Student: The target is an ABC transporter domain-containing protein.

Target sequence: MSEVVLQVNKVTQRFGGLVALSDVSMEVSEGEIVGIIGPNGAGKTTLFNVITGMYCPTEGKVFMLGKDVTGWKPHEITRAGFSRTFQNIRLFPKMTVLDNVLVGMHTNTRAGLPSAIFNTKAKREEERQMEERAGELLRLLGLYEVRYEMSTSLPYGDQRKLEIARALATQPKLLLLDEPAAGMNEQETKELLDIVMKLKQMDYTVLLIEHDMKFVMNICERIYVLDNGALIADGVPEKIRSSQAVIEAYLGKED

Starting binder: MSVVQKFLKILAQMYPENFNDDDYYYLSFILKYYTEEEVRELIKDFPEDERETIMELYREIVQ

Folding the sequences together gives this model.
Amino acid sequence: MSEVVLQVNKVTQRFGGLVALSDVSMEVSEGEIVGIIGPNGAGKTTLFNVITGMYCPTEGKVFMLGKDVTGWKPHEITRAGFSRTFQNIRLFPKMTVLDNVLVGMHTNTRAGLPSAIFNTKAKREEERQMEERAGELLRLLGLYEVRYEMSTSLPYGDQRKLEIARALATQPKLLLLDEPAAGMNEQETKELLDIVMKLKQMDYTVLLIEHDMKFVMNICERIYVLDNGALIADGVPEKIRSSQAVIEAYLGKED
Amino acid sequence: MSVVQKFLKILAQMYPENFNDDDYYYLSFILKYYTEEEVRELIKDFPEDERETIMELYREIVQ
Repeated sequence: MSEVVLQVNKVTQRFGGLVALSDVSMEVSEGEIVGIIGPNGAGKTTLFNVITGMYCPTEGKVFMLGKDVTGWKPHEITRAGFSRTFQNIRLFPKMTVLDNVLVGMHTNTRAGLPSAIFNTKAKREEERQMEERAGELLRLLGLYEVRYEMSTSLPYGDQRKLEIARALATQPKLLLLDEPAAGMNEQETKELLDIVMKLKQMDYTVLLIEHDMKFVMNICERIYVLDNGALIADGVPEKIRSSQAVIEAYLGKED
Repeated sequence: MSVVQKFLKILAQMYPENFNDDDYYYLSFILKYYTEEEVRELIKDFPEDERETIMELYREIVQ
């Protein structure tokens, strides 16, 4: 029986007179690749920001592995096992590829690592293990050979891969990807699909936002469709592909 | 310098108006992990203006 990793329960988000989300409920189970789609302005980014602690929802609850994390700050959410990439790539300037991944690892080290360790042997071993794991993540994403290069010198697609590696370094129970294919050509999108499939084979749980229905249909096992802040459909890709409500909301009647 | 010290130094040398949510996301996590005394020790060798910037960010984010 798969365990529920994320539960969003009746979340409403208001900004003044705007209702950005209205009574939104969804779940993500362990090992699933779940997608959220919808037209621009449907509330996808607002929902991600509620889940990640950037916003405290006006109403409703967010649960992580059964624990109420509603209103928790981003770093508390990361410690609970939740990690994300951002819509715009932001790598730390003047840091190497390896250093960027190591920043992510400092979000999941047990308390007090740099300043709390008085046993020099144990500290050196922990640092070595961090670098070794960071190297393994970089190999997974095809970036190991450039690990000592400055991160901002990488091609765009490789910078996105590095951002994913940094998020994976937090050892997430749930990885959130915010429009990861945005700005990618067909070849880069194919490479990203392959990476997400590798993550599934490694039992990662993934929730992603996209507006491109074709991308989502290729990798997601369950899809939630937002329109005007409300979920209008959910299910397996075949159900969503044939849904008239989704077709009208997402593509409109362009005739 | 350690990776945490490198990260803090890079952010201290940036103009805060150029920070985005990503910078604050990782900065928030790292700074709340340490006490004020631990952060002061991490940055003790930074120039005074950089130290002041980090401590202002610490108070804004942690407190």

Tutor: All structures and outcomes here are computed predictions, plausible but not verified by measurement.

Student: What does K6F do? The binder's Lys6, in helix 1, forms a salt bridge with target Asp99.

Tutor: The modelled interaction gets weaker, with no reliable placement for the binder. Phenylalanine has no charge, so losing the salt bridge is the likely cost.

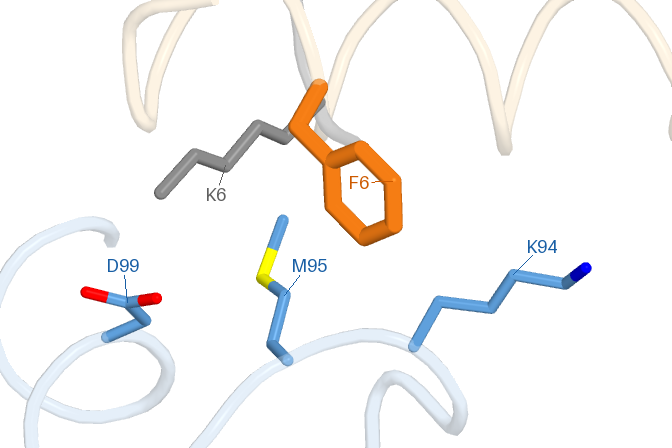
K6F near target Lys94, Met95 and Asp99, with the old side chain gray, the new one orange and target residues blue. Throughout, dashed lines are the polar contacts of just the one model drawn; some don't hold up in repeat predictions, and the text doesn't count them.

Student: And F29I? Phe29, in helix 2, rests against target His75, Thr78 and Thr107.

Tutor: This variant scores above the start and becomes the parent for further mutations. Ile29 keeps those partners, and binder Ile30 gains contact with target Thr107. A smaller hydrophobic side chain may let the helix settle more snugly.

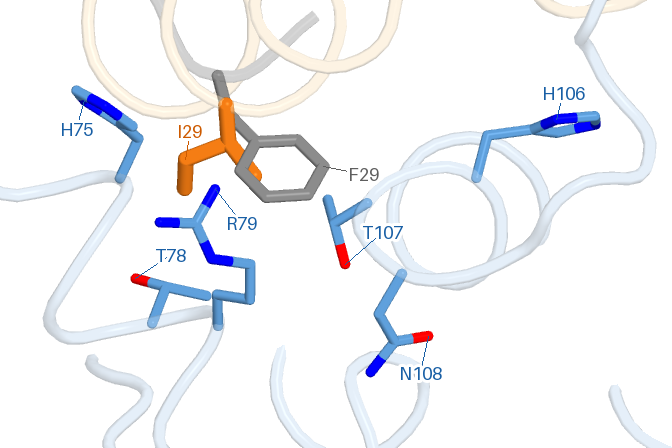
F29I among target His75, Thr78 and Thr107.

Student: What about K6F on this parent, again replacing the partner of target Asp99?

Tutor: It scores far below the parent, and its binding position is uncertain. Both backgrounds suggest that an aromatic ring is a poor substitute for the charge pair.

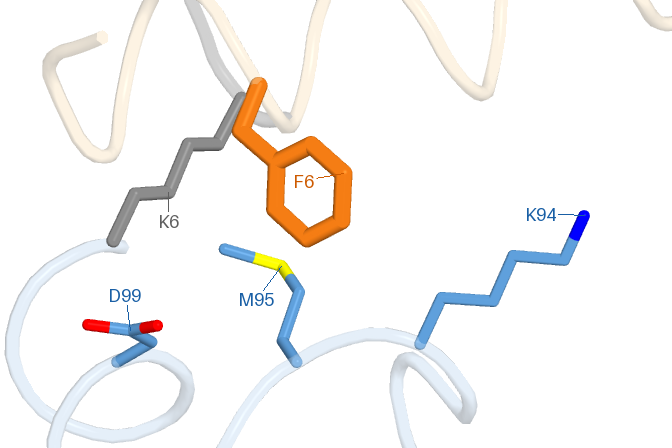
K6F beside target Lys94, Met95 and Asp99.

Student: Binder Phe7 lies against target Phe92, Met95 and Val103. How does F7I fare?

Tutor: It is expected to hurt badly. No trustworthy complex emerges, but isoleucine probably cannot cover this hydrophobic patch as the ring does.

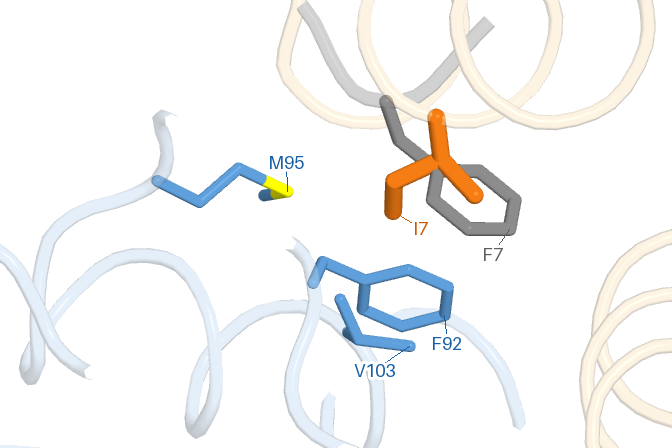
F7I with target Phe92, Met95 and Val103.

Student: And I30K, where Ile30 touches target His106 and Thr107?

Tutor: The modelled interaction gets much weaker, and the binder cannot be placed with confidence. Putting a charge where a nonpolar side chain packs is probably costly.

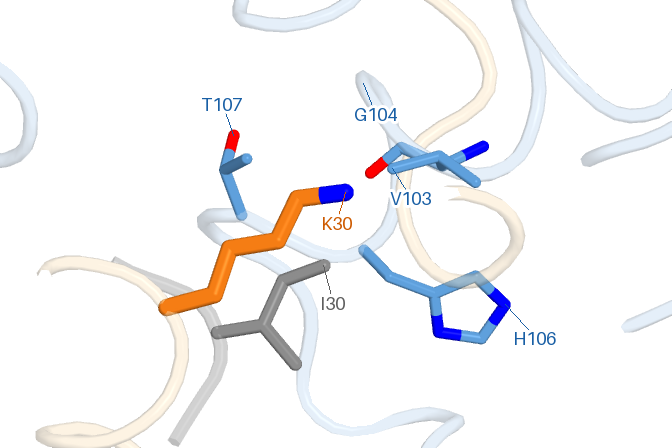
I30K laid onto the parent's pose, near target His106 and Thr107.

Student: What happens with V3S? Val3 sits against target Leu102 and Val103.

Tutor: It scores below the parent. The new contacts are uncertain, though small, polar serine presumably offers those hydrophobic neighbors less than valine does.

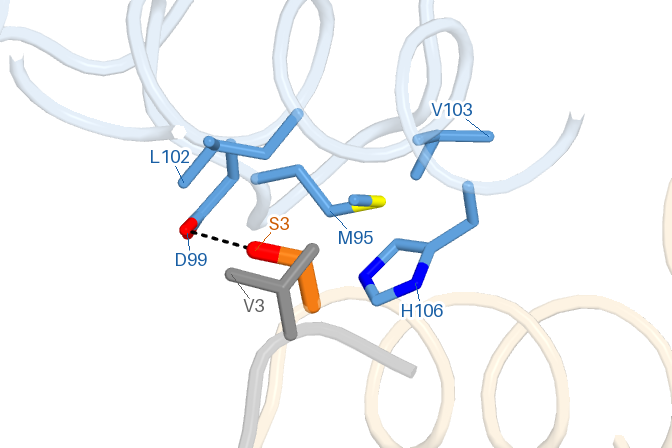
V3S near target Leu102, Val103 and His106.

Student: Binder Glu38, in helix 3, only grazes target Leu113 and Pro114. What does E38Q do?

Tutor: It scores about level with the parent and is not kept. Gln38 still brushes Leu113, while binder Tyr26 loses contact with target Val103. The charge at this edge position seems to matter little here.

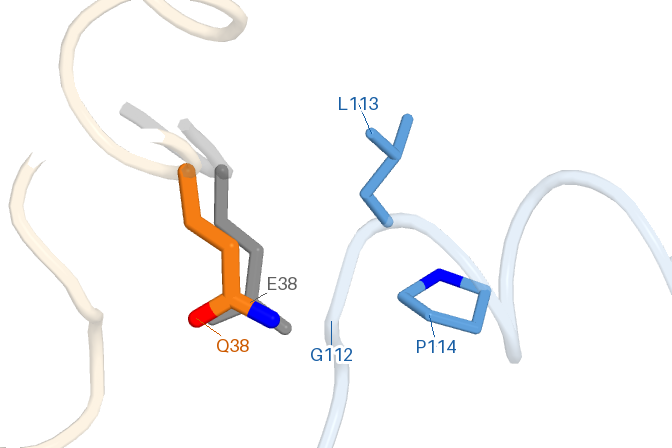
E38Q beside target Gly112, Leu113 and Pro114.

Student: How about I29E/E38K? That changes the same edge position along with Ile29, which meets target His75, Thr78 and Thr107.

Tutor: The pair is expected to hurt greatly, and gives no dependable binding arrangement. A charge at the packed position 29 is a plausible cause, but neither mutation is tested alone.

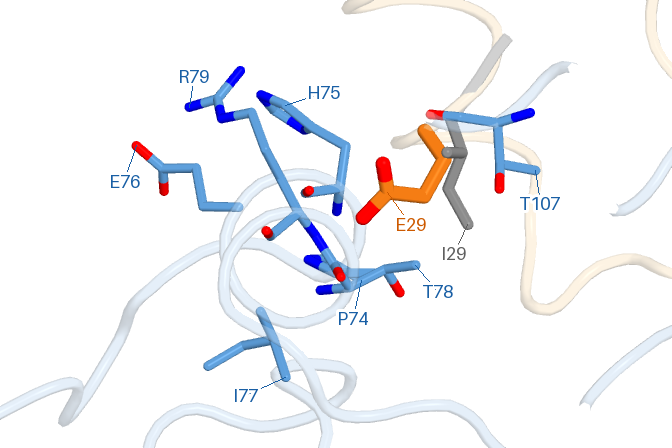
I29E laid onto the parent's pose, near target His75, Thr78 and Thr107.

Student: And I10Y/D21V? Ile10 contacts target Pro93, Lys94 and Met95, and Asp21 contacts target Met54 and Phe86.

Tutor: The modelled interaction is essentially unchanged, so the parent stays. Tyr10 hydrogen-bonds to target Arg90 and lies against Phe92 and Pro93. Val21 keeps only Met54, and binder Tyr26 loses target Thr107. Gains and losses may cancel.

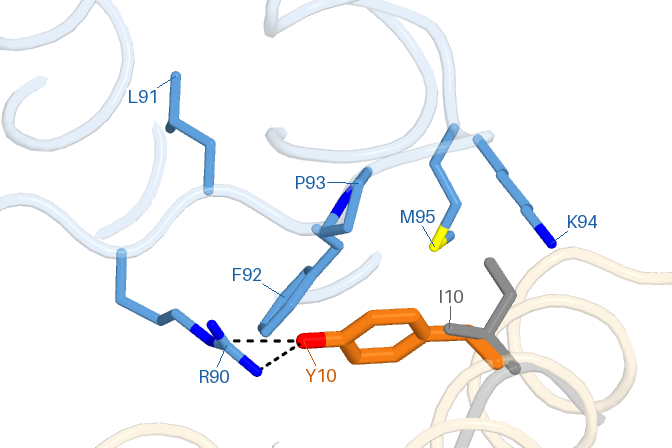
I10Y with target Arg90, Phe92 and Pro93.

Student: What does F7V do to the ring's contact with target Phe92, Met95 and Val103?

Tutor: This variant scores below the parent and has no well-defined position on the target. Valine, like isoleucine, is hydrophobic, so the patch appears to need the ring's size or shape too.

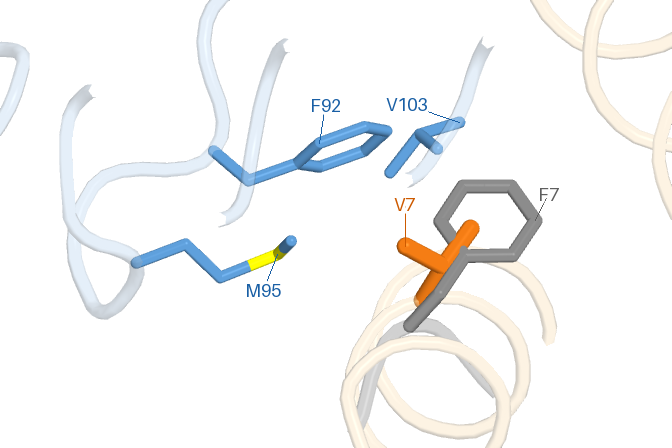
F7V facing target Phe92, Met95 and Val103.

Student: What about I10M/Y33Q? Ile10 touches target Pro93, Lys94 and Met95. Tyr33 touches target Arg79, Thr107 and Asn108, and hydrogen-bonds to the Thr107 backbone.

Tutor: The modelled interaction gets much stronger, and both mutations carry forward. Met10 lies against target Phe92 and Pro93. Gln33 hydrogen-bonds to the target backbone at His106, Thr107 and Thr109, and both touches Arg110 and bonds to it through its own backbone. Binder Tyr26 and Tyr34 pick up target Gly104 and Arg110 respectively, while Ile30 loses Thr107. Flexible methionine may fit the hydrophobic patch, and glutamine's amide may suit the exposed backbone, but their contributions cannot be separated.

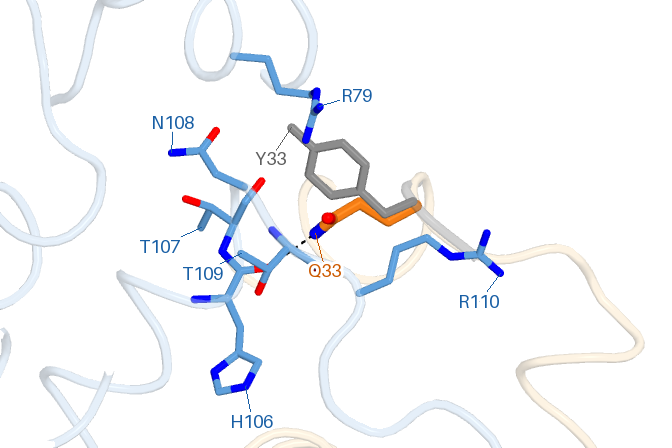
Y33Q among target Arg79, His106, Thr107, Thr109 and Arg110.

Student: Binder Leu42, in helix 3, rests on target Gly112. How does L42N fare?

Tutor: It falls far below the parent. Asn42 makes no lasting target contact, and other contacts rearrange: binder Asn20 loses target Arg90, for example, while Tyr25 gains target Met54 and Pro74. Leucine may help seat the binder or hold its helices together.

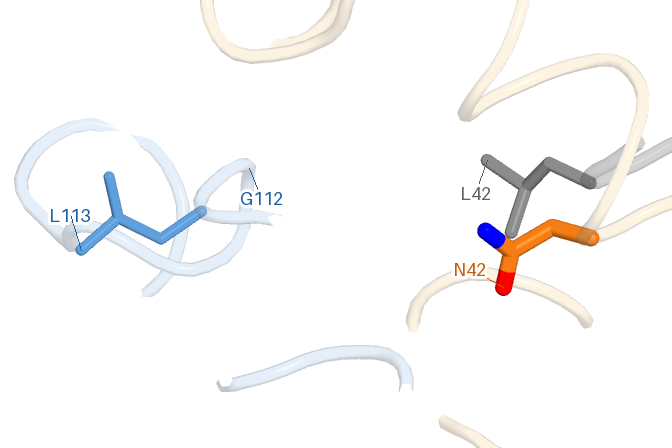
L42N near target Gly112 and Leu113.

Student: And M10K, with Met10 lying against target Phe92 and Pro93?

Tutor: The modelled interaction weakens sharply. The binder shifts, Lys10 finds no stable partner, and binder Val3 and Lys6 lose their hold on target Leu102, Val103 and Asp99. New contacts from binder Ser2 and Gln5 apparently do not compensate. With isoleucine, tyrosine and methionine all accommodated here, charge is the likely problem.

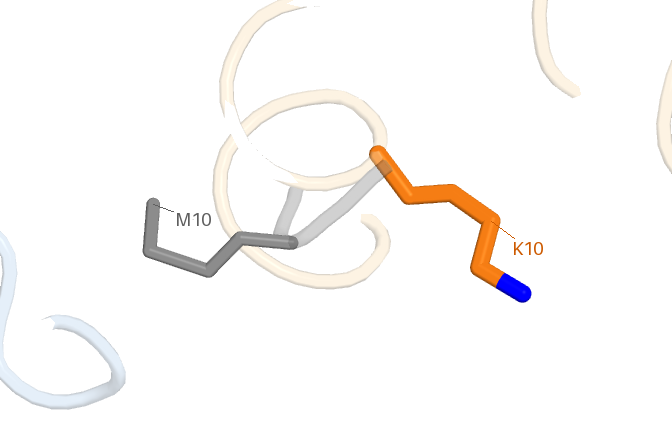
M10K, with the parent laid onto the new pose.

Student: What does Y15G do? Tyr15 is in a binder loop and has no consistent contact with the target.

Tutor: It is expected to help greatly, and this variant becomes the parent. Gly15 makes no consistent contact either. Binder Val4, Met14 and Ile30 gain contacts with target Ala111, Pro93 and Thr107 respectively, while Gln33 loses its hydrogen bond to Thr107. Glycine may let the loop turn so that the helices sit better, though no contact at position 15 explains the result.

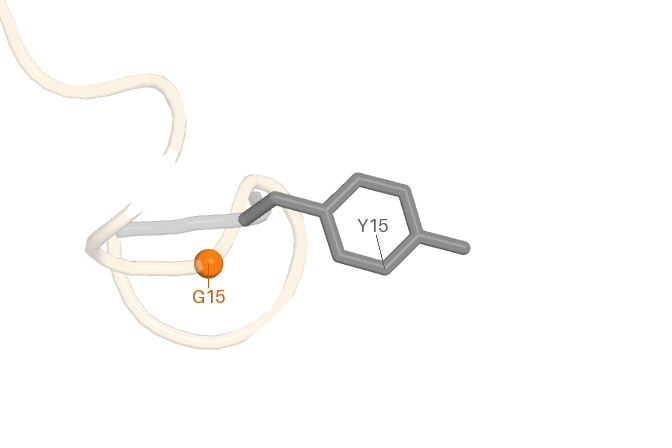
Y15G, with the parent laid onto the new pose.

Student: How about I30R? Ile30 now touches target His106 and Thr107.

Tutor: It scores far below the parent. Arg30 touches target Val103 and hydrogen-bonds to the backbone of Leu102 and Met105, but binder Val3 and Val4 lose target His106, and Val4 also loses Ala111. As with lysine, a long, charged side chain seems to fit poorly, even with new hydrogen bonds.

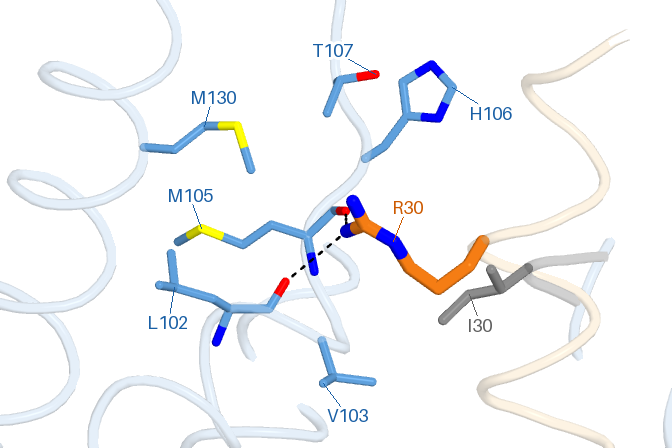
I30R among target Leu102, Val103, Met105, His106 and Thr107.

Student: Binder Lys32 touches target His75 and hydrogen-bonds to it. What happens with K32H?

Tutor: The modelled interaction gets stronger, and the mutation is kept. His32 stays against His75 without the hydrogen bond, while binder Met10 and Ile30 lose target Met95 and His106 respectively. The two histidine rings may pack well, but the contacts do not clearly account for the gain.

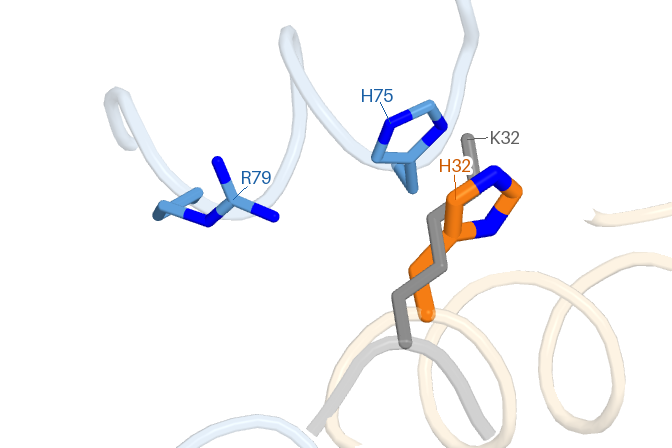
K32H beside target His75 and Arg79.

Student: And V4N, where Val4 meets target His106 and Ala111?

Tutor: It is expected to hurt considerably. Asn4 only skims Ala111. Some contacts appear elsewhere, but binder Val3, Met14 and Asp23 lose packing against target His106, Pro93 and Arg90 respectively. A polar amide probably cannot replace valine's compact nonpolar surface.

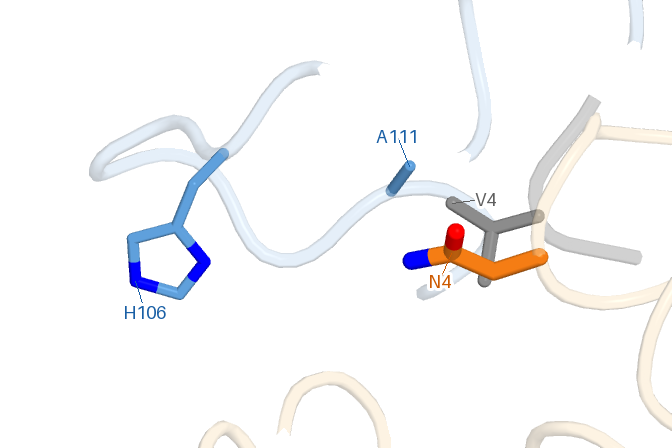
V4N near target His106 and Ala111.

Student: Which design comes out best overall?

Tutor: The one carrying I10M/Y15G/F29I/K32H/Y33Q, which scores far above the start and has a confidently predicted interface.

Final binder: MSVVQKFLKMLAQMGPENFNDDDYYYLSIILHQYTEEEVRELIKDFPEDERETIMELYREIVQ

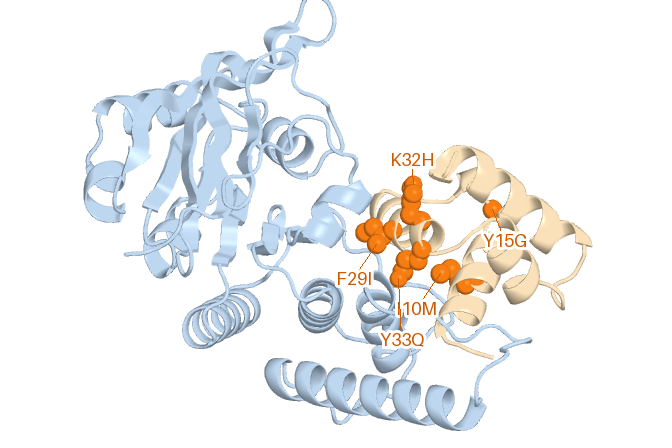
The final complex, with the target pale blue, the binder pale orange and side chains that differ from the start as orange spheres.

Student: So what does this target want from a binder?

Tutor: On helix 1, the predictions favor a hydrophobic face: Val3 and Val4 around target Leu102, Val103, His106 and Ala111, the Phe7 ring on target Phe92, Met95 and Val103, and an uncharged residue such as Met10 by target Pro93. Beside them, Lys6 pairs with target Asp99.

On helix 2, they favor isoleucines at 29 and 30 against target Thr107, and His32 against target His75. Gln33, favored together with Met10, hydrogen-bonds to the target backbone. Binder Asp22 and Asp23 form salt bridges with target Arg166 and Arg90, and binder Tyr25 and Tyr26 add packing, though no variant tests these four. Elsewhere, glycine is preferred at loop position 15 and leucine at 42, while position 38 tolerates glutamine.

The predictions disfavor positive charge at 10 or 30, smaller branched side chains at 7, phenylalanine at 6, polar replacements at 3, 4 or 42, and possibly negative charge at 29.